The target was the N-terminal SAM-like domain of a phage integrase from Thiothrix. The site lay mainly along one helix, with contributions from the loop that follows it and from the N-terminus.

Target sequence: MNIKSLLERSVPGAKSTLNAHLKRATQLAQAIHAHYPCKTPYQWQAKHLRWYLETQTSSLANATRYDYWRTCRAVADALGKWPDWEPHLRGDWNHHPTRGLGGRPPKLTNRQKKH

Starting nanobody (VHH) sequence: DVQLVESGGGLVQAGGSLRVSCAASGRTDSIFYMGWFRQAPGKEREFVAAIASYFDFTYYADSVKGRFTISRDSAKNTVYLQMNSLKPEDTAVYYCAAIATAQLYFSGDESDFDYWGQGTQVTVSS

Co-folded model of the target and the binder:
């Protein structure tokens, strides 16, 4: 699977933006493979991307966490999974740091704590 | 662009050990995987081992598992292949290779590797 070709269809815009998504997507894929027994993205579930956002971006600036969430969206879109996975990927990270977007994250964070 | 330079090849007795090295230079921050292929005379080039750039996760061909160990020194942009319990069938030109195109998983497919070294000869005598 060539993520560059898939993301090029899903992420319109400047080449530098696409390259940043490609780098982050590779980082999250390597992290998922290192932590879970998932060899290919066909084995991924929303929980694998959520694990990455919760644990691997927790020390990063809010703007950077938002960028990783946008990359998770682009990957999920490329896999055809975004509508199913989106509710499970809400959190402190999917809110643009300079704008108040709808869909506040704290409700999802509390539901995670229950499990 | 990325340049890859292998070193450390040579002649070794069966059962012996040898370490080969691959130094990367240029745009090394764009490398996602580095690894080794080998080509014996009259055979197709085959995957040997690879290591991911962001995590210490390694991949091995079945024929070398337990005998070969890939590692990296990120500070030197260098990848090593420690080859132990060498056999005459390990005789080949060993090529360093790098993936600089984003991948969601590693398959070991030669066509995924964007950059190649010139190769270093490893000869295992019986």
């Amino acid at each position: 699977m060539n993520i560059k070709s898939l993301l090029e269809r899903s992420v319109p815009g400047a080449k530098s933006t696409l390259n940043a998504h490609l780098k982050r997507a590779t980082q999250l894929a390597q992290a998922i493979h290192a932590h879970y027994p998932c060899k290919t993205p066909y084995q991924w579930q929303a929980k694998h991307l959520r694990w990455y956002l919760e644990t691997q971006t927790s020390s990063l600036a809010n703007a950077t966490r938002y960028d990783y969430w946008r990359t998770c969206r682009a990957v999920a879109d490329a896999l055809g999974k975004w509508p199913d996975w989106e509710p499970h990927l809400r959190g402190d990270w999917n809110h643009h740091p300079t704008r108040g977007l709808g869909g506040r994250p704290p409700k999802l964070t509390n539901r995670q704590k229950k499990h | 662009d990325v340049q890859l330079v292998e070193s450390g090849g040579g002649l070794v007795q069966a059962g012996g050990s040898l370490r080969v090295s691959c130094a990367a230079s240029g745009r090394t921050d764009s490398i996602f995987y580095m690894g080794w292929f080998r080509q014996a005379p009259g055979k197709e080039r085959e995957f040997v081992a690879a290591i991911a750039s962001y995590f210490d996760f390694t991949y091995y061909a079945d024929s070398v598992k337990g005998r070969f160990t890939i590692s990296r020194d990120s500070a030197k942009n260098t990848v090593y292949l420690q080859m132990n319990s060498l056999k005459p069938e390990d005789t080949a030109v060993y090529y360093c290779a790098a993936i600089a195109t984003a991948q969601l998983y590693f398959s070991g497919d030669e066509s995924d590797f964007d950059y190649w070294g010139q190769g270093t000869q490893v000869t295992v005598s019986s």

All structures and binding effects were computed rather than measured. Residues are numbered sequentially along each chain.

In the starting model, the binder's CDR1 and CDR2 covered the target helix from Lys23 to Ala34 and converged on Gln30, while CDR3 reached toward target Met1, Ile3 and Pro41. Each trial edited the parent sequence, meaning the best design up to that point.

The predicted interaction between the target and the F32L variant suffered greatly. In CDR1, Phe32 had rested against target Lys23 and Thr26 and formed a backbone hydrogen bond to Gln30. The variant could not be placed reliably, suggesting that a branched aliphatic side chain was a poor substitute for the broad ring.

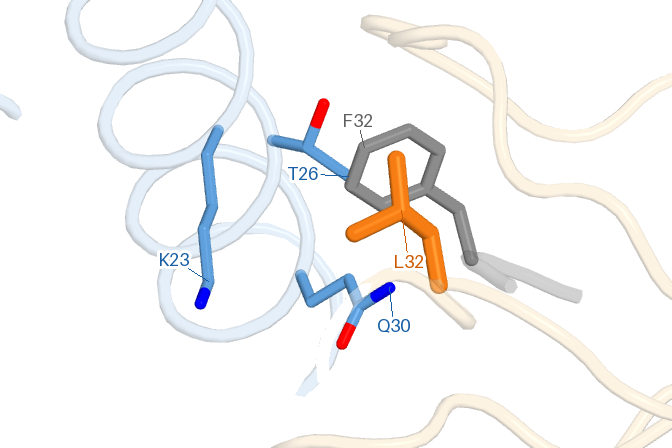
F32L beside target Lys23, Thr26 and Gln30, with the old side chain in gray, the new one in orange and target residues in blue. The close-ups each come from a single predicted structure, whose polar contacts are dashed; the text follows the consensus of the predictions, so the two can differ.

The computed outcome of Y105F for engagement of the target was a large loss. Tyr105 in CDR3 had contacted target Met1, Thr40 and Pro41 and hydrogen-bonded to the Met1 backbone. Phenylalanine lacks only the hydroxyl, yet gave no dependable complex, which pointed to a role for that polar group.

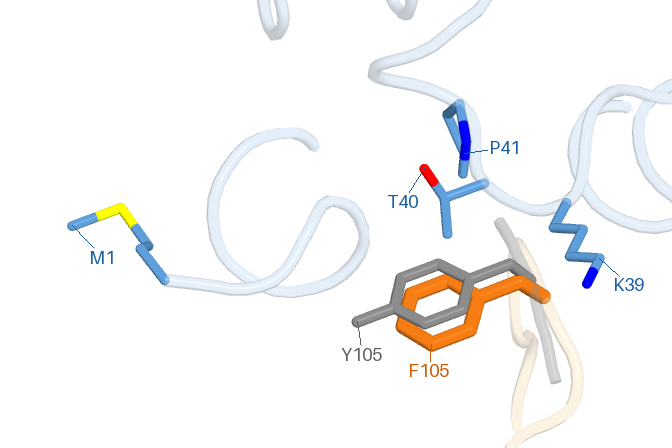
Y105F with target Met1, Lys39, Thr40 and Pro41.

With Y105L in place, predicted binding was far weaker than for the parent sequence. Leucine removed both the ring and the group that bonded to target Met1, and the binding mode became uncertain. Hydrophobicity alone appeared insufficient here.

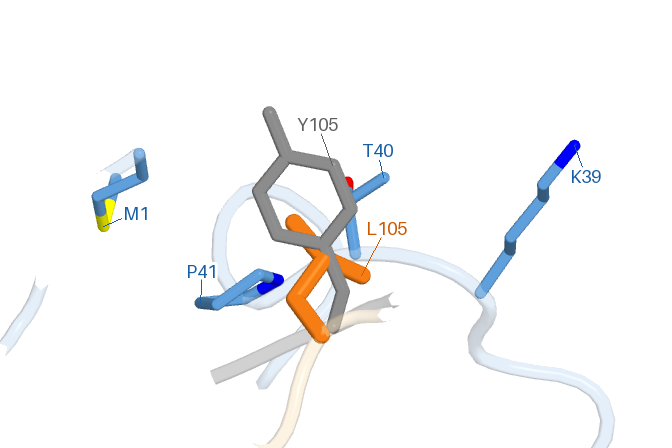
Y105L overlaid on the parent pose, near target Met1, Thr40 and Pro41.

Under Y33K, the modelled interface became much weaker. Binder Tyr33 had lain against target Gln30, and the lysine variant had no well-defined pose. A flexible, charged chain probably could not cover the glutamine as a flat ring did.

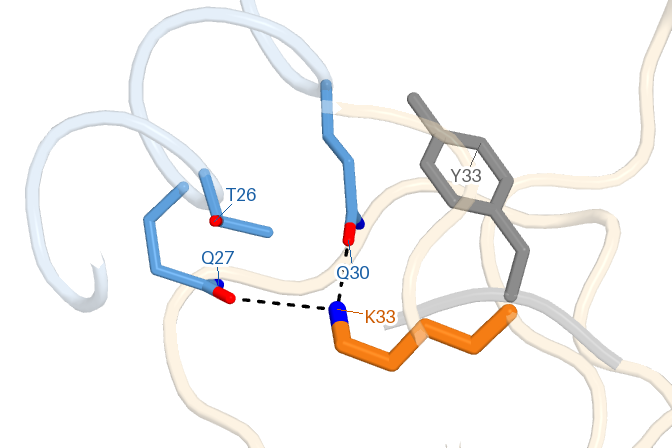
Y33K with target Thr26, Gln27 and Gln30.

Next to the parent sequence, the L104N variant was predicted to bind far worse. Leu104 in CDR3 had occupied a nonpolar patch formed by target Ile3, Ala25 and Pro41. No reliable complex emerged with asparagine, which is similar in size but whose amide is likely costly to bury there.

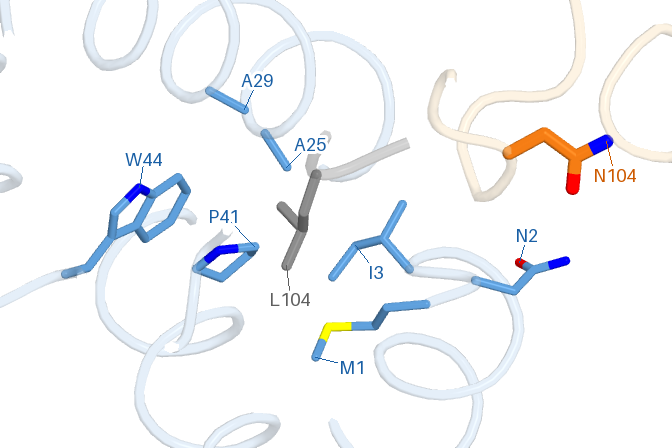
L104N overlaid on the parent pose, among target residues including Ile3, Ala25 and Pro41.

The predicted interaction between the target and the S53P+Y105D+G108D variant suffered severely. In the parent, Ser53 had only grazed target Gln30, Tyr105 had bonded to the Met1 backbone, and Gly108 had made no persistent contact. Adding proline or removing glycine can distort a loop, but the variant's placement was uncertain and this trial could not separate the edits.

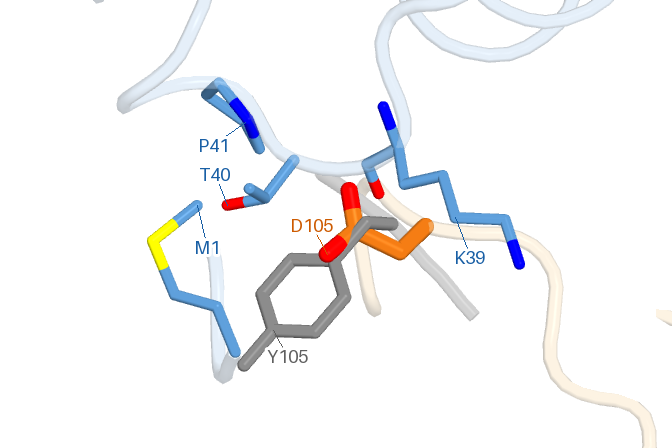
The Y105D edit of S53P+Y105D+G108D, with target Met1, Lys39, Thr40 and Pro41.

The computed outcome of Y105D alone was an improvement. Asp105 kept the hydrogen bond to the target Met1 backbone and the contact with Pro41, while giving up packing against Met1 and Thr40. Binder Gln103 exchanged its backbone bond to target Thr26 for packing and a hydrogen bond at Asn2, and binder Tyr54 gained contact with Thr26. Tyrosine and aspartate can form side-chain hydrogen bonds whereas phenylalanine and leucine cannot, so polarity seemed to matter more than bulk. The preceding loss therefore implicated S53P, G108D or both, at least alongside Asp105. Y105D was carried forward.

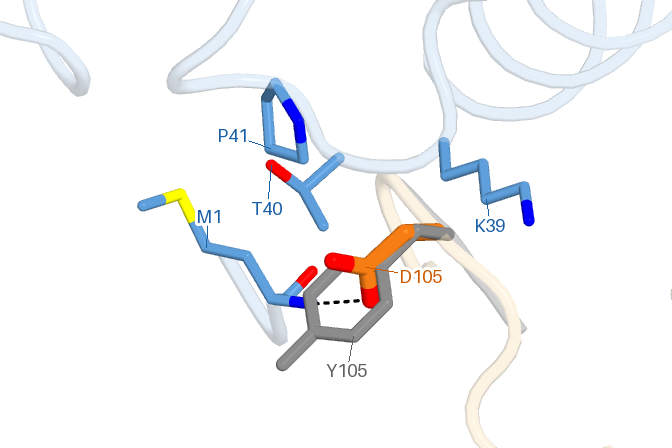
Y105D with target Met1, Lys39, Thr40 and Pro41.

With F32Y+S53H+Y54F in place, predicted binding was stronger than for the parent sequence. Tyr32 preserved the contacts of Phe32, and His53, like serine, only brushed target Gln30. Phe54 in CDR2 retained packing on target Gln27 and Gln30 and the backbone bond to Gln30, but touched Lys23 instead of Thr26. These small shifts did not clearly explain the gain or single out one edit. All three entered the parent sequence.

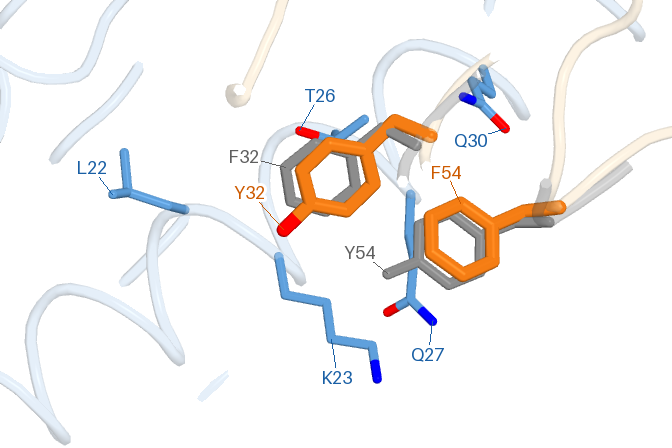
Y54F and F32Y with target Lys23, Thr26, Gln27 and Gln30.

Under Q103F, the modelled interface became far weaker. In the parent, Gln103 had hydrogen-bonded to the backbone of target Met1 and Asn2, packed against Asn2, and again formed a backbone bond to Thr26. The variant lacked a dependable pose, plausibly because a phenyl ring could not replace the amide's bonds to the N-terminus.

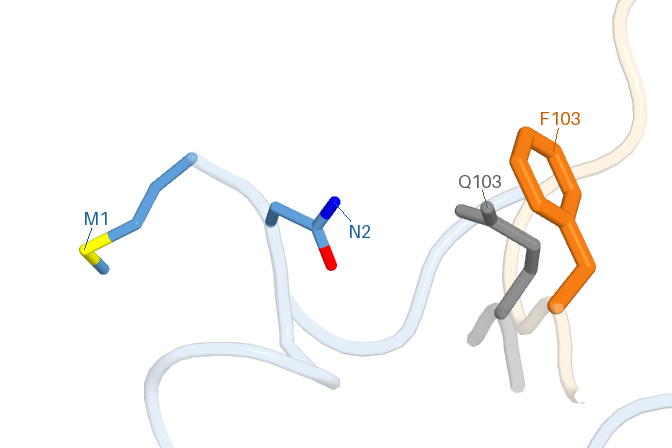
Q103F with target Met1 and Asn2.

Next to the parent sequence, the Y33S variant was expected to bind much worse. It lost the ring that had covered target Gln30 and could not be positioned with confidence. Together with Y33K, this suggested that neither a long nor a short polar chain could stand in for the aromatic surface.

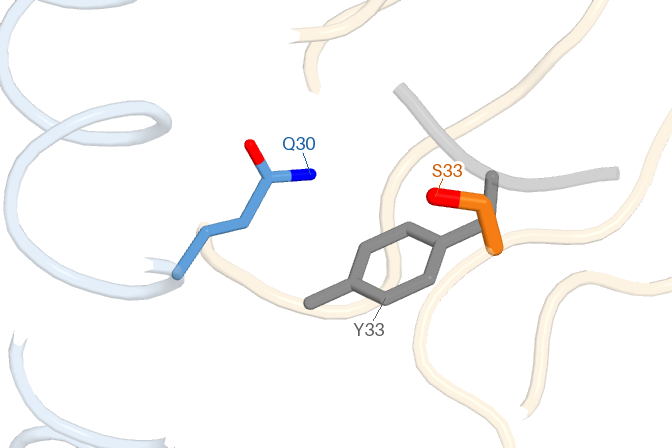
Y33S with target Gln30.

The predicted interaction between the target and the Y32F+F54Y+L104D variant suffered heavily, leaving no clear binding mode. Two edits restored rings that earlier designs had accommodated along the helix. Binder Leu104 had by now packed against target Met1, Ile3, Ala25, Ala29, Pro41 and Trp44, with a main-chain hydrogen bond to Met1. A charge in this nonpolar pocket was the likeliest cause, although L104D was not tested alone.

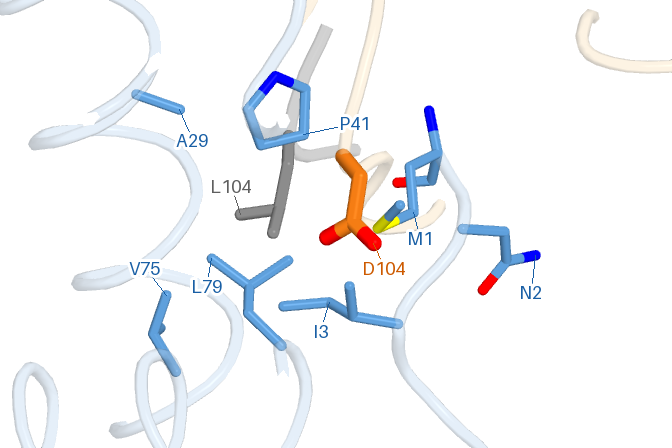
L104D overlaid on the parent pose, among target residues including Ile3, Ala29, Pro41 and Val75.

The computed outcome of L104F for engagement of the target was a large loss. Phenylalanine preserved hydrophobicity but yielded no reliable complex. The pocket around target Ile3, Ala25 and Trp44 may have been too tight for a rigid ring.

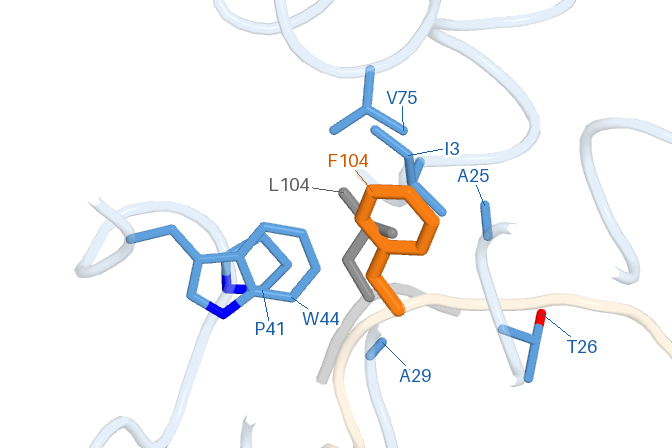
L104F with target Ile3, Ala25, Ala29, Pro41 and Trp44.

With Y59N in place, predicted binding was about the same as for the parent sequence. Tyr59 in CDR2 had leaned on target His33, whereas Asn59 made no lasting contact, and binder Phe55 gained contact with target Gln27. The lost packing thus appeared dispensable or compensated. Tyr59 was retained.

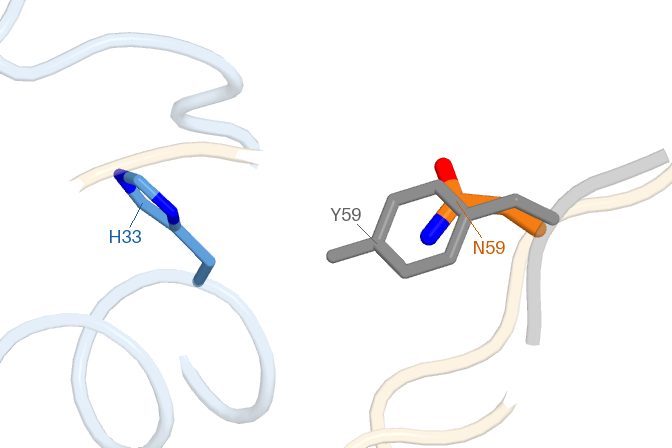
Y59N with target His33.

Under L104M, the modelled interface became weaker. Met104 still reached target Ile3, Ala25 and Ala29, but lost Met1, Pro41, Trp44 and the main-chain bond. Binder Gln103 also released target Asn2, and Asp105 lost its bond to Met1. Leucine's branched shape probably both filled the pocket and held its neighbours against the target's N-terminus.

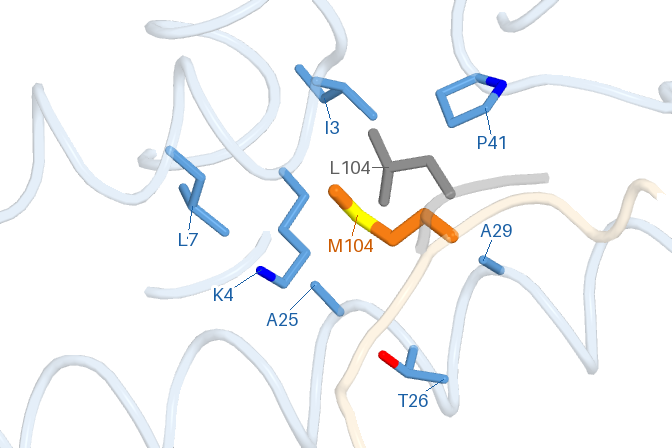
L104M with target Ile3, Ala25, Ala29 and Pro41.

Next to the parent sequence, the Y32E variant was predicted to bind far worse. Binder Tyr32 had packed against target Lys23 and Thr26. Although glutamate could in principle pair with the lysine, no trustworthy pose resulted. As with F32L, loss of the ring was the likely explanation.

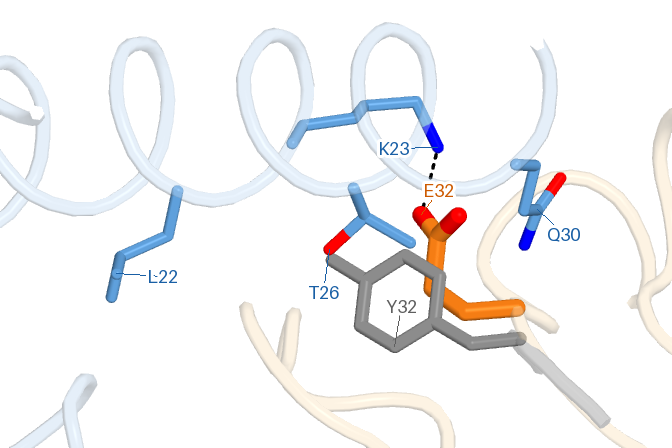
Y32E with target Leu22, Lys23, Thr26 and Gln30.

The predicted interaction between the target and the F55V variant benefited. Val55 in CDR2 kept phenylalanine's contacts with target Gln30, Ala31 and Ala34, and binder His53 gained a backbone hydrogen bond to Gln30. The smaller side chain may have let the loop settle closer to the helix. The edit was kept.

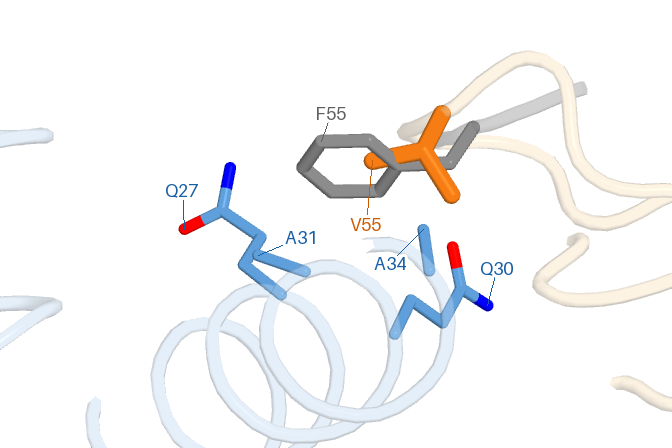
F55V with target Gln27, Gln30, Ala31 and Ala34.

The best design overall carried F32Y+S53H+Y54F+F55V+Y105D. Its interface was modelled with confidence, and its predicted binding was far better than that of the starting nanobody.

Final sequence: DVQLVESGGGLVQAGGSLRVSCAASGRTDSIYYMGWFRQAPGKEREFVAAIAHFVDFTYYADSVKGRFTISRDSAKNTVYLQMNSLKPEDTAVYYCAAIATAQLDFSGDESDFDYWGQGTQVTVSS

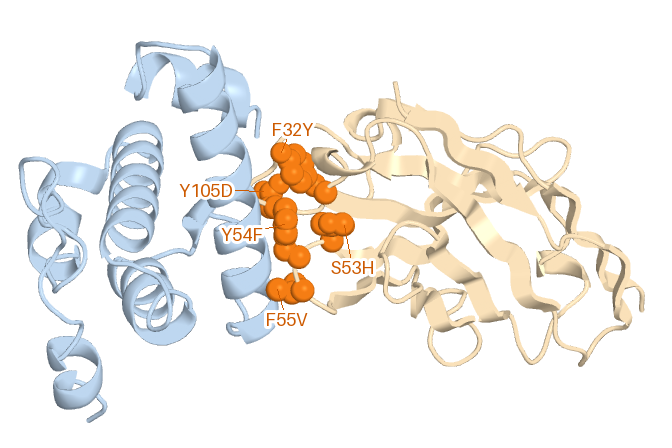
The final complex, with the target in pale blue, the binder in pale orange and side chains that differ from the start as orange spheres.

Along the target helix, the predictions favored aromatic residues at binder positions 32 and 33, lying against Lys23, Thr26 and Gln30. Target Gln30 was the focus of backbone hydrogen bonds from binder positions 32, 53 and 54. Both rings tried at position 54 were accommodated, compact valine was preferred at 55 opposite the target's alanines, and position 59 tolerated asparagine.

In CDR3, the predictions favored leucine at 104 in the nonpolar pocket, flanked by side chains able to hydrogen-bond: glutamine at 103 and aspartate, ahead of tyrosine, at 105. Their bonds to the target's N-terminus did not persist in the final model, so the reason for that preference remained tentative. The changes to avoid were removing the ring at 32 or 33, placing nonpolar residues at 103 or 105, and altering the polarity or shape of Leu104.